# Fitting a minibinder to the strands and loops of a DPF motif protein

An exposed patch of leucines and valines poses a problem of shape: its greasy side chains offer surface to bury, but little to steer a partner into place. On cysteine-rich DPF motif domain-containing protein 1 from Apocrita, such a patch lies along a β-strand, among loops that mix hydrophobic, polar and charged groups. A binder has to accommodate all of these at once.

The target sequence, possibly one domain of the protein: MTPRSGGTFACSFCSLKEHYDYKGTRPPFARQLVYLEECYVMKDPFSLPSRGEVLVLGGDCSTCGHAVCLGCSIFYTKRFCPKCASSNMHNLPNKLHGKISKLSTKQADF

The starting minibinder, 64 residues long: MDLEEFKKLVATGQYEKARKIFNSFSDSELEELFAENGLAYSPENREFYFRQLYFMYRQQLKLR

Backbone model:
Amino acid sequence: MTPRSGGTFACSFCSLKEHYDYKGTRPPFARQLVYLEECYVMKDPFSLPSRGEVLVLGGDCSTCGHAVCLGCSIFYTKRFCPKCASSNMHNLPNKLHGKISKLSTKQADF
Amino acid sequence: MDLEEFKKLVATGQYEKARKIFNSFSDSELEELFAENGLAYSPENREFYFRQLYFMYRQQLKLR
């Protein structure tokens, strides 16, 4: 059984930590949206309460399972954290190698 | 697309100016951008994708 809707999303590679309202590909409160993979989704804290707008926080690394935000992750058919993307670089398109290196360096600087 | 200008406007908190630049991006540019983030872009939800991108870059600034 997947985790219940709602909980705390914490990126394993930065300090992003937020309450999420839904994990999945089709949030029930924004049914017009479909994601390419399961994502952690929260109601947008910057919208008026009556609007019910949403934000995607991130997902789980397909290799290690750690939570990783959109800004820290590499997505190619599956989501990877920077560490796992670096380890799997030979299977990832060359166009992503620059981003993988940049994220690995940036994470080291934090 | 002028993504660097968008990032500059986000970095200085200029939400409405960032929206204006975002609205100048084509649907094909946005589809490619969001697919690289695991999201399936659709034009009828353009406001969601603006808020999503703004939030993403804004959060990255908080980590510095």
């Amino acid at each position: 059984m997947t985790p219940r809707s709602g909980g705390t999303f914490a990126c394993s590679f930065c300090s992003l930590k937020e309450h999420y309202d839904y994990k999945g590909t089709r949030p029930p409160f924004a049914r017009q949206l479909v994601y390419l993979e399961e994502c952690y989704v929260m109601k947008d804290p910057f919208s008026l309460p009556s609007r019910g707008e949403v934000l995607v926080l991130g997902g789980d690394c397909s290799t290690c399972g750690h939570a990783v935000c959109l800004g820290c992750s590499i997505f190619y058919t599956k989501r990877f954290c920077p560490k796992c993307a670096s380890s799997n670089m030979h299977n990832l398109p060359n166009k992503l190698h620059g981003k993988i290196s940049k994220l690995s360096t940036k994470q080291a600087d934090f | 697309m002028d993504l660097e200008e968008f990032k500059k406007l986000v970095a200085t908190g200029q939400y409405e100016k960032a929206r204006k630049i975002f609205n100048s991006f084509s649907d094909s540019e946005l589809e490619e951008l969001f697919a690289e983030n695991g999201l399936a872009y659709s034009p009828e939800n353009r406001e969601f994708y603006f808020r999503q991108l703004y939030f993403m870059y804004r959060q990255q600034l908080k980590l510095r």

Every structure and binding outcome here was computed, with nothing measured in a lab. In each round, a script mutated the best design so far, called the parent sequence. The starting binder met the target mainly through helix 4, helped by the end of helix 3 and the loop between them.

## The ends of helix 4 and the adjoining loop

Round 1 tried E36I/L63R, and predicted binding stayed about level. On helix 3, I36 turned a glancing contact into a backbone hydrogen bond with the target's F75 and leaned on its L96. Near the end of helix 4, R63 gave up leucine's contacts with target C14 and S15. The effects may have cancelled, and neither mutation was kept.

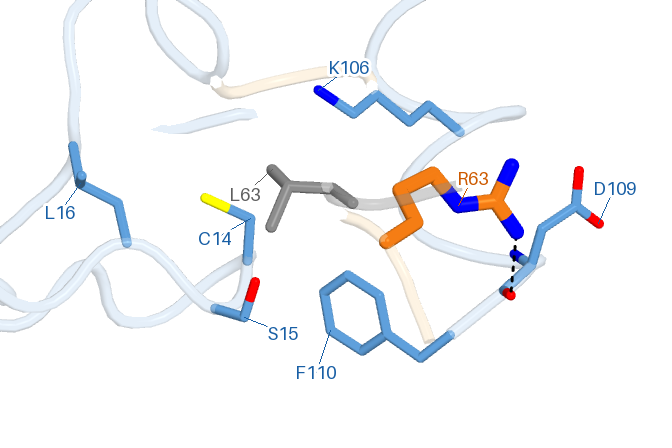
L63R near target C14, S15 and L16, with the old side chain in gray, the new one in orange and target residues in blue. Throughout, dashed lines are the polar contacts of just the one model drawn; some don't hold up in repeat predictions, and the text doesn't count them.

Round 2 introduced E29D/F48M, for a predicted gain. Binder position 29 had no lasting target contact either way. On helix 4, F48 had rested against target L33 and V54, whereas M48 lay against L33 and E53. Flexible methionine may fit here better than a rigid ring, though the pairing left the credit uncertain. Both mutations were carried forward, even though the binder's loop lost contacts with target L33 and L36.

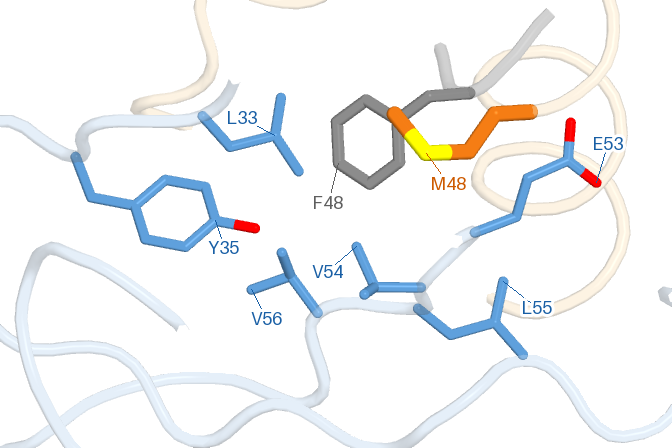
F48M beside target L33, E53 and V54.

E4D/M48Y, in round 3, came out behind in the prediction. Position 4, on binder helix 1, did not engage the target. Y48 touched target L33 and V54, as the original phenylalanine had, hinting that a ring suited this spot poorly. The parent sequence stood.

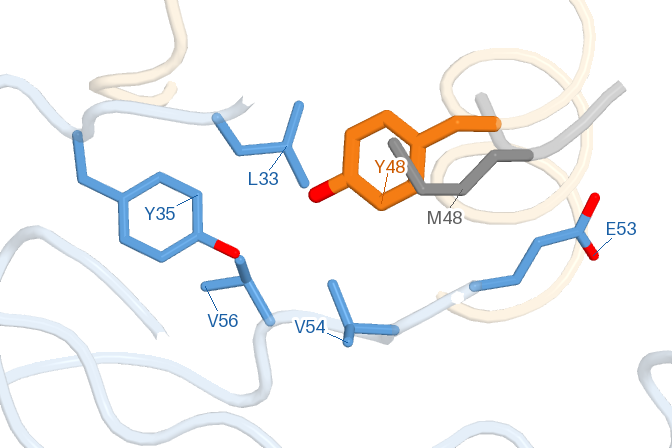
M48Y with target L33, E53 and V54.

Round 4 tested L39F/R64Y, and computed binding went down. The binder's loop residue L39 had nestled against target Y35 and V56, while its terminal R64 had no regular partner. Phenylalanine may have been too bulky, but the variant could not be placed reliably on the target, so its contacts were unknown. It was dropped.

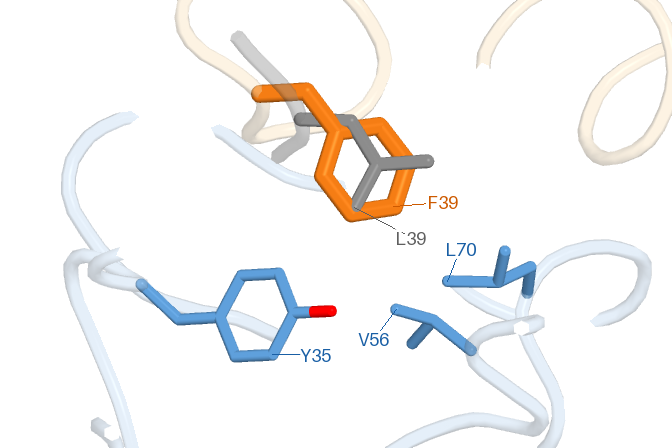
L39F near target Y35, V56 and L70.

With L39Q/R51E, round 5 produced a large predicted loss. R51, on binder helix 4, had formed salt bridges with target D44 and E53. Glutamate would bring a negative charge toward those acids, while Q39 would put a polar amide on a hydrophobic patch. Either could have hurt, and the discarded variant had no dependable bound structure to tell them apart.

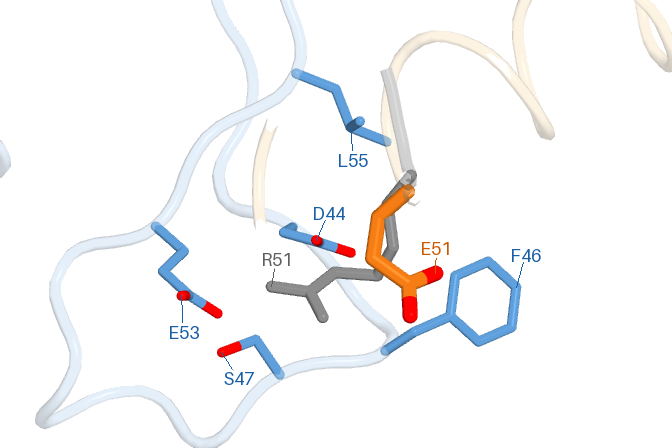
R51E, overlaid on the earlier design's pose, near target D44 and E53.

Round 6 made the single mutation N45L, which was predicted to boost binding. The loop asparagine had only grazed target Q32, and leucine brushed both Q32 and L33. A nonpolar side chain may be more comfortable there, but such faint contacts explained little. L45 joined the parent sequence.

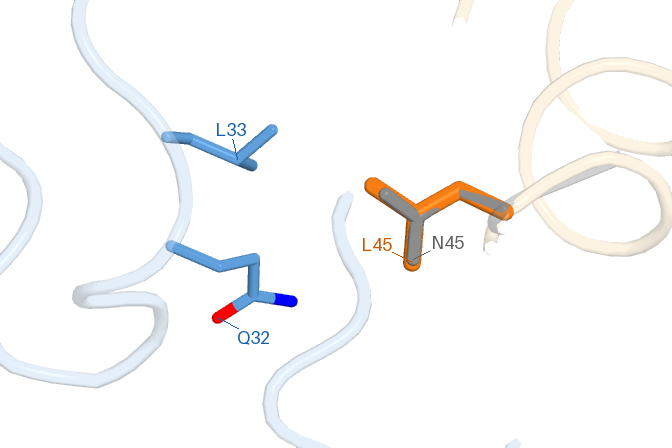
N45L next to target Q32 and L33.

## The middle of helix 4 and the target strand

In round 7, R51Q/Q52L was predicted to bind far more weakly. Binder Q52 had lain against target L55 and V56 and hydrogen-bonded to the V56 backbone. A leucine side chain cannot make that bond, and neutral Q51 cannot form salt bridges. The variant found no convincing placement and was set aside, with the blame undivided between its mutations.

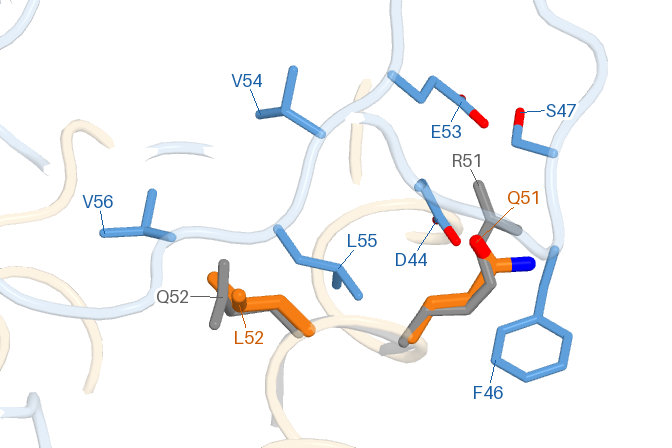
R51Q/Q52L, superimposed on the earlier pose, with target D44, E53, L55 and V56.

Round 8's R51A/F55I sent computed binding sharply down. Alanine removed the charge that had faced target D44 and E53. Isoleucine replaced a broad ring that had covered target L55 and L57, and its branched shape is less at home in a helix. These remained possible causes, since the new binding geometry was uncertain. Neither mutation was retained.

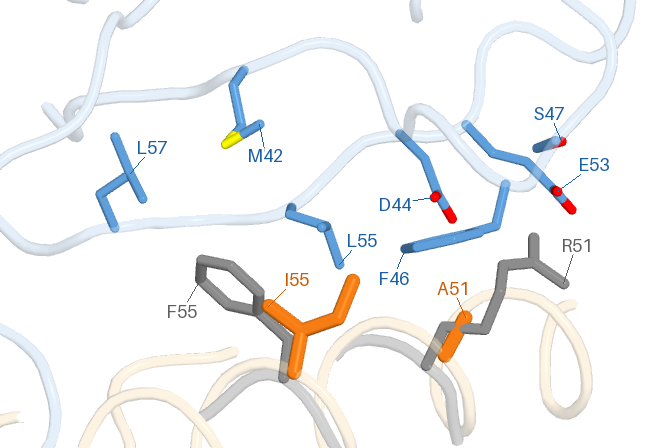
R51A/F55I, laid onto the earlier pose, with target D44, E53, L55 and L57.

Round 9 paired N37L/Q52I and fell far behind in the prediction. Binder N37 had bonded to target R79 through its backbone, which leucine could in principle still do. Losing the Q52 amide therefore seemed the likelier cause, although no trustworthy pose emerged to confirm it. The parent sequence was unchanged.

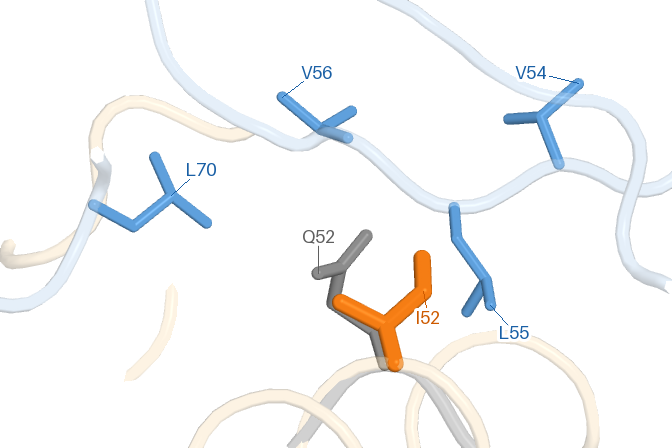
Q52I, placed on the earlier pose, near target V54, L55, V56 and L70.

## Around the rim of the hydrophobic patch

N37F/F55Y, in round 10, made no clear difference to predicted binding. On helix 3, F37 kept the backbone bond to target R79 and reached its L70. Binder Y55 still covered target L55 and L57 and added a hydrogen bond to its E18. Exposed hydrogen bonds compete with water, which may have limited the benefit. The pair was not adopted.

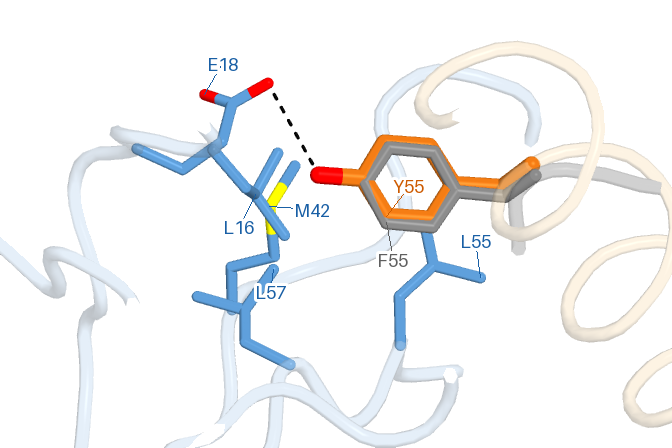
F55Y among target E18, L55 and L57.

Round 11 brought N37Y/A40I, which came out ahead in the prediction. Y37 settled against target L70 while preserving the backbone bond to its R79. In the loop, I40 reached target L36, where alanine had made no stable contact. Binder L45 also closed on target L33, while M48 slipped off target V54. Added hydrophobic burial plausibly helped, though neither mutation was tested alone. Both were kept.

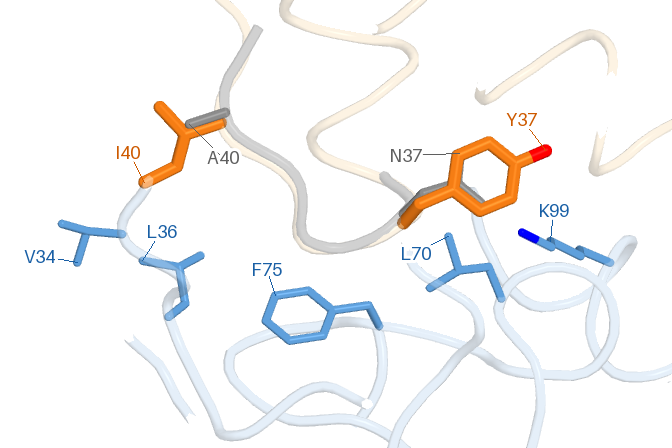
N37Y/A40I with target V34, L36, L70 and F75.

Round 12 tried Q60M/L63N, and computed binding went up. Toward the end of helix 4, M60 pressed against target G71, which glutamine had only skimmed. N63 retained leucine's contact with target C14 and added hydrogen bonds to the backbone and side chain of its S15. A small amide may suit that polar loop, and methionine may cover the glycine better. The two entered the parent sequence together.

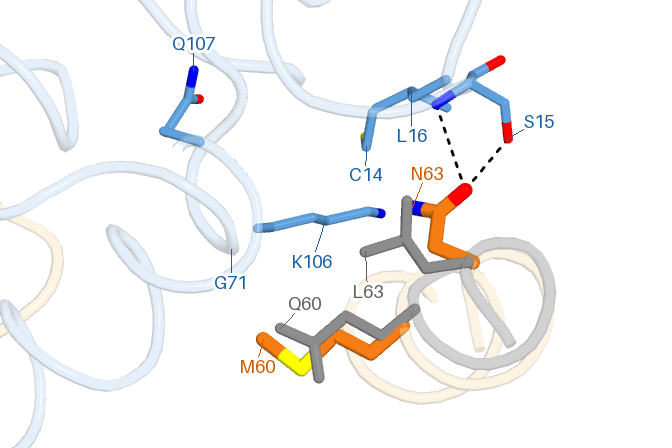
Q60M/L63N near target C14, S15 and G71.

For F55W/Y57F in round 13, the prediction was roughly a tie. The larger W55 kept target L55 and L57 and also reached its L16 and M42. Binder F57 met target F110, whereas tyrosine had lacked a partner. Meanwhile, N63 picked up target L16 but lost its bond to the S15 backbone, perhaps offsetting the extra packing. The parent sequence stayed.

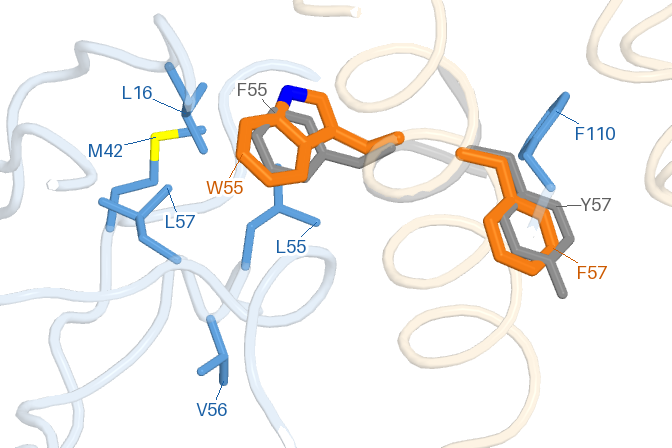
F55W/Y57F with target L16, M42, L55, L57 and F110.

## Along the strand and its neighboring loops

Round 14 substituted L39V/Q52V, at a large predicted loss. Valine has less reach than L39, which had spanned target Y35 and V56, and lacks the amide that Q52 had offered the target backbone. With no reliable pose for this rejected variant, both explanations were tentative.

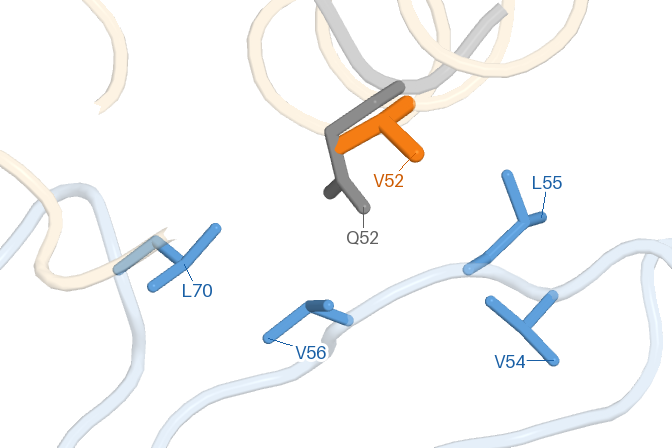
Q52V beside target V54, L55, V56 and L70.

Round 15 tested M48Y alone, and it was predicted to diminish binding greatly. Methionine had by then been touching target L33, E53 and V54, and tyrosine kept only L33 and V54. Despite some new packing by binder R51 and N63, L39 lost target Y35 and N63 lost its bond to the target's S15 backbone. The stiff ring may have nudged the whole binder out of position. M48 remained.

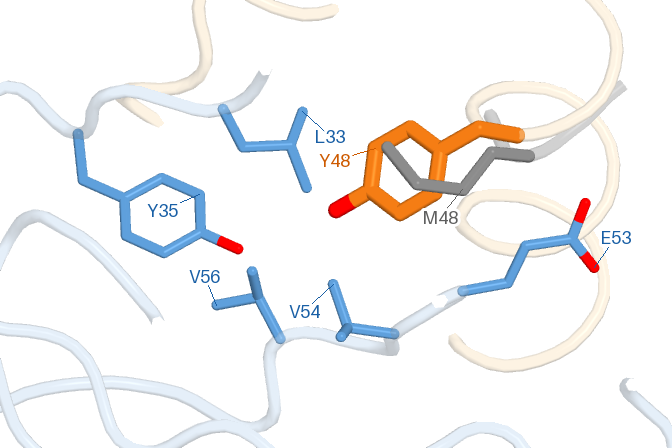
M48Y among target L33, Y35, E53 and V54.

L39A/F55Q, in round 16, was predicted to bind much more weakly. Alanine shortened the side chain that had covered target Y35 and V56, and glutamine put a polar group where a ring had met target L55 and L57. Lost hydrophobic burial was a reasonable guess, as the complex could not be modelled with confidence. Both mutations were discarded.

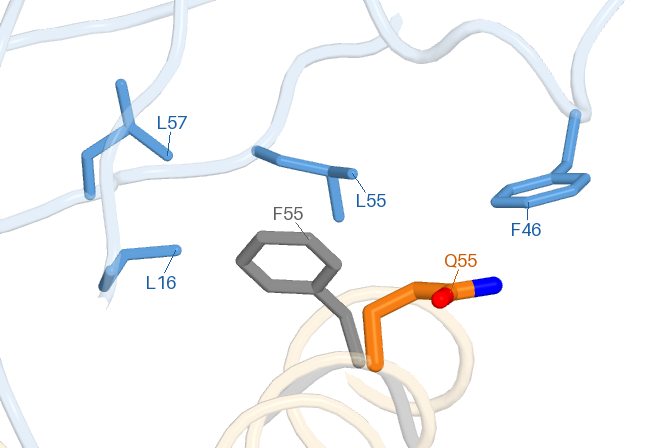
F55Q, overlaid on the earlier pose, near target L16, F46, L55 and L57.

Round 17 made R51W, and computed binding fell. In this parent sequence, R51 rested on target S47, without its earlier steady salt bridges. Tryptophan leaned on target F46 instead, while binder M60 left target G71 and N63 lost its bond to the target's S15 backbone. The bulky ring may have shifted the helix, or the positive charge may still have mattered near the target's acids. Arginine was retained.

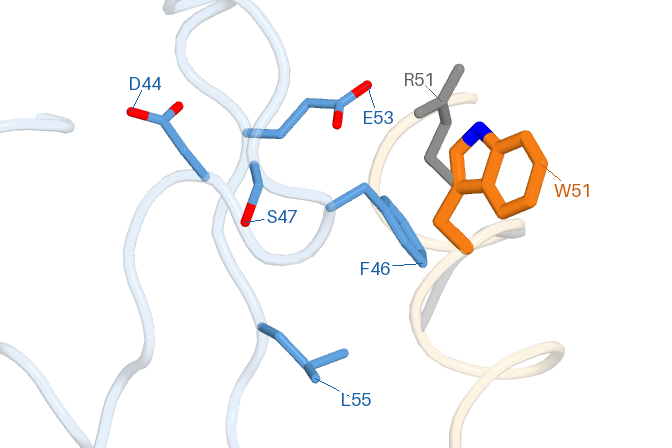
R51W with target D44, F46, S47 and E53.

In round 18, I40A/M48F restored two starting residues and came out far behind in the prediction. A40 lost target L36, F48 held target L33 and V54 but not E53, and binder Q52 drew away from target L55. New contacts from R51 to target E53 and from F55 to target M42 apparently did not compensate. The result fitted the earlier trouble with rings at position 48, though the smaller loop residue could also have contributed. Neither reversion was kept.

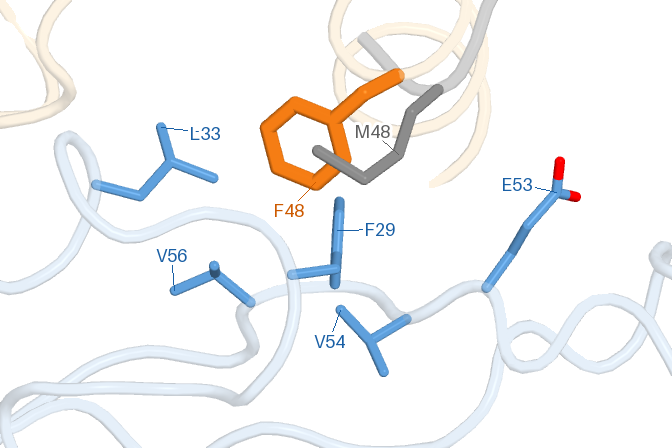
M48F near target F29, L33, E53 and V54.

## The interface as a whole

The best design was the parent sequence established in round 12, carrying E29D/N37Y/A40I/N45L/F48M/Q60M/L63N. It was predicted to bind far more tightly than the starting minibinder, with a confidently modelled interface.

Its sequence: MDLEEFKKLVATGQYEKARKIFNSFSDSDLEELFAEYGLIYSPELREMYFRQLYFMYRQMLKNR

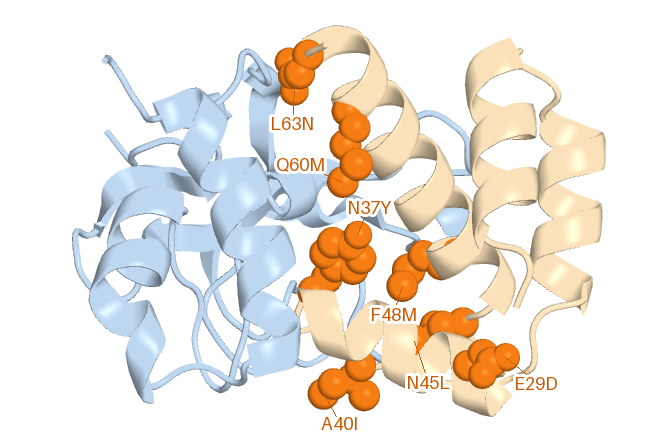
The final complex, with the target in pale blue, the binder in pale orange and side chains that differ from the start as orange spheres.

The predictions favored a helix laid against the target's hydrophobic strand, with a flexible methionine at binder position 48, a glutamine at 52 to bond with the target's V56 backbone, and an aromatic ring at 55 over target L55 and L57. Arginine was preferred at 51, near the target's acidic residues. Around that core, they favored leucine at 39 and 45, isoleucine at 40, tyrosine at 37 against target L70, methionine at 60 over target G71, and a small hydrogen-bonding amide at 63 beside target S15.

They argued against rings at binder position 48, nonpolar replacements at 52, nonaromatic residues at 55, and giving up L39 or R51. Only positions 45, 48 and 51 were tested singly, so the other preferences rested on paired mutations. Extra contacts were not always enough: the predictions favored side chains that covered the hydrophobic surface while preserving hydrogen bonds to the target's backbone.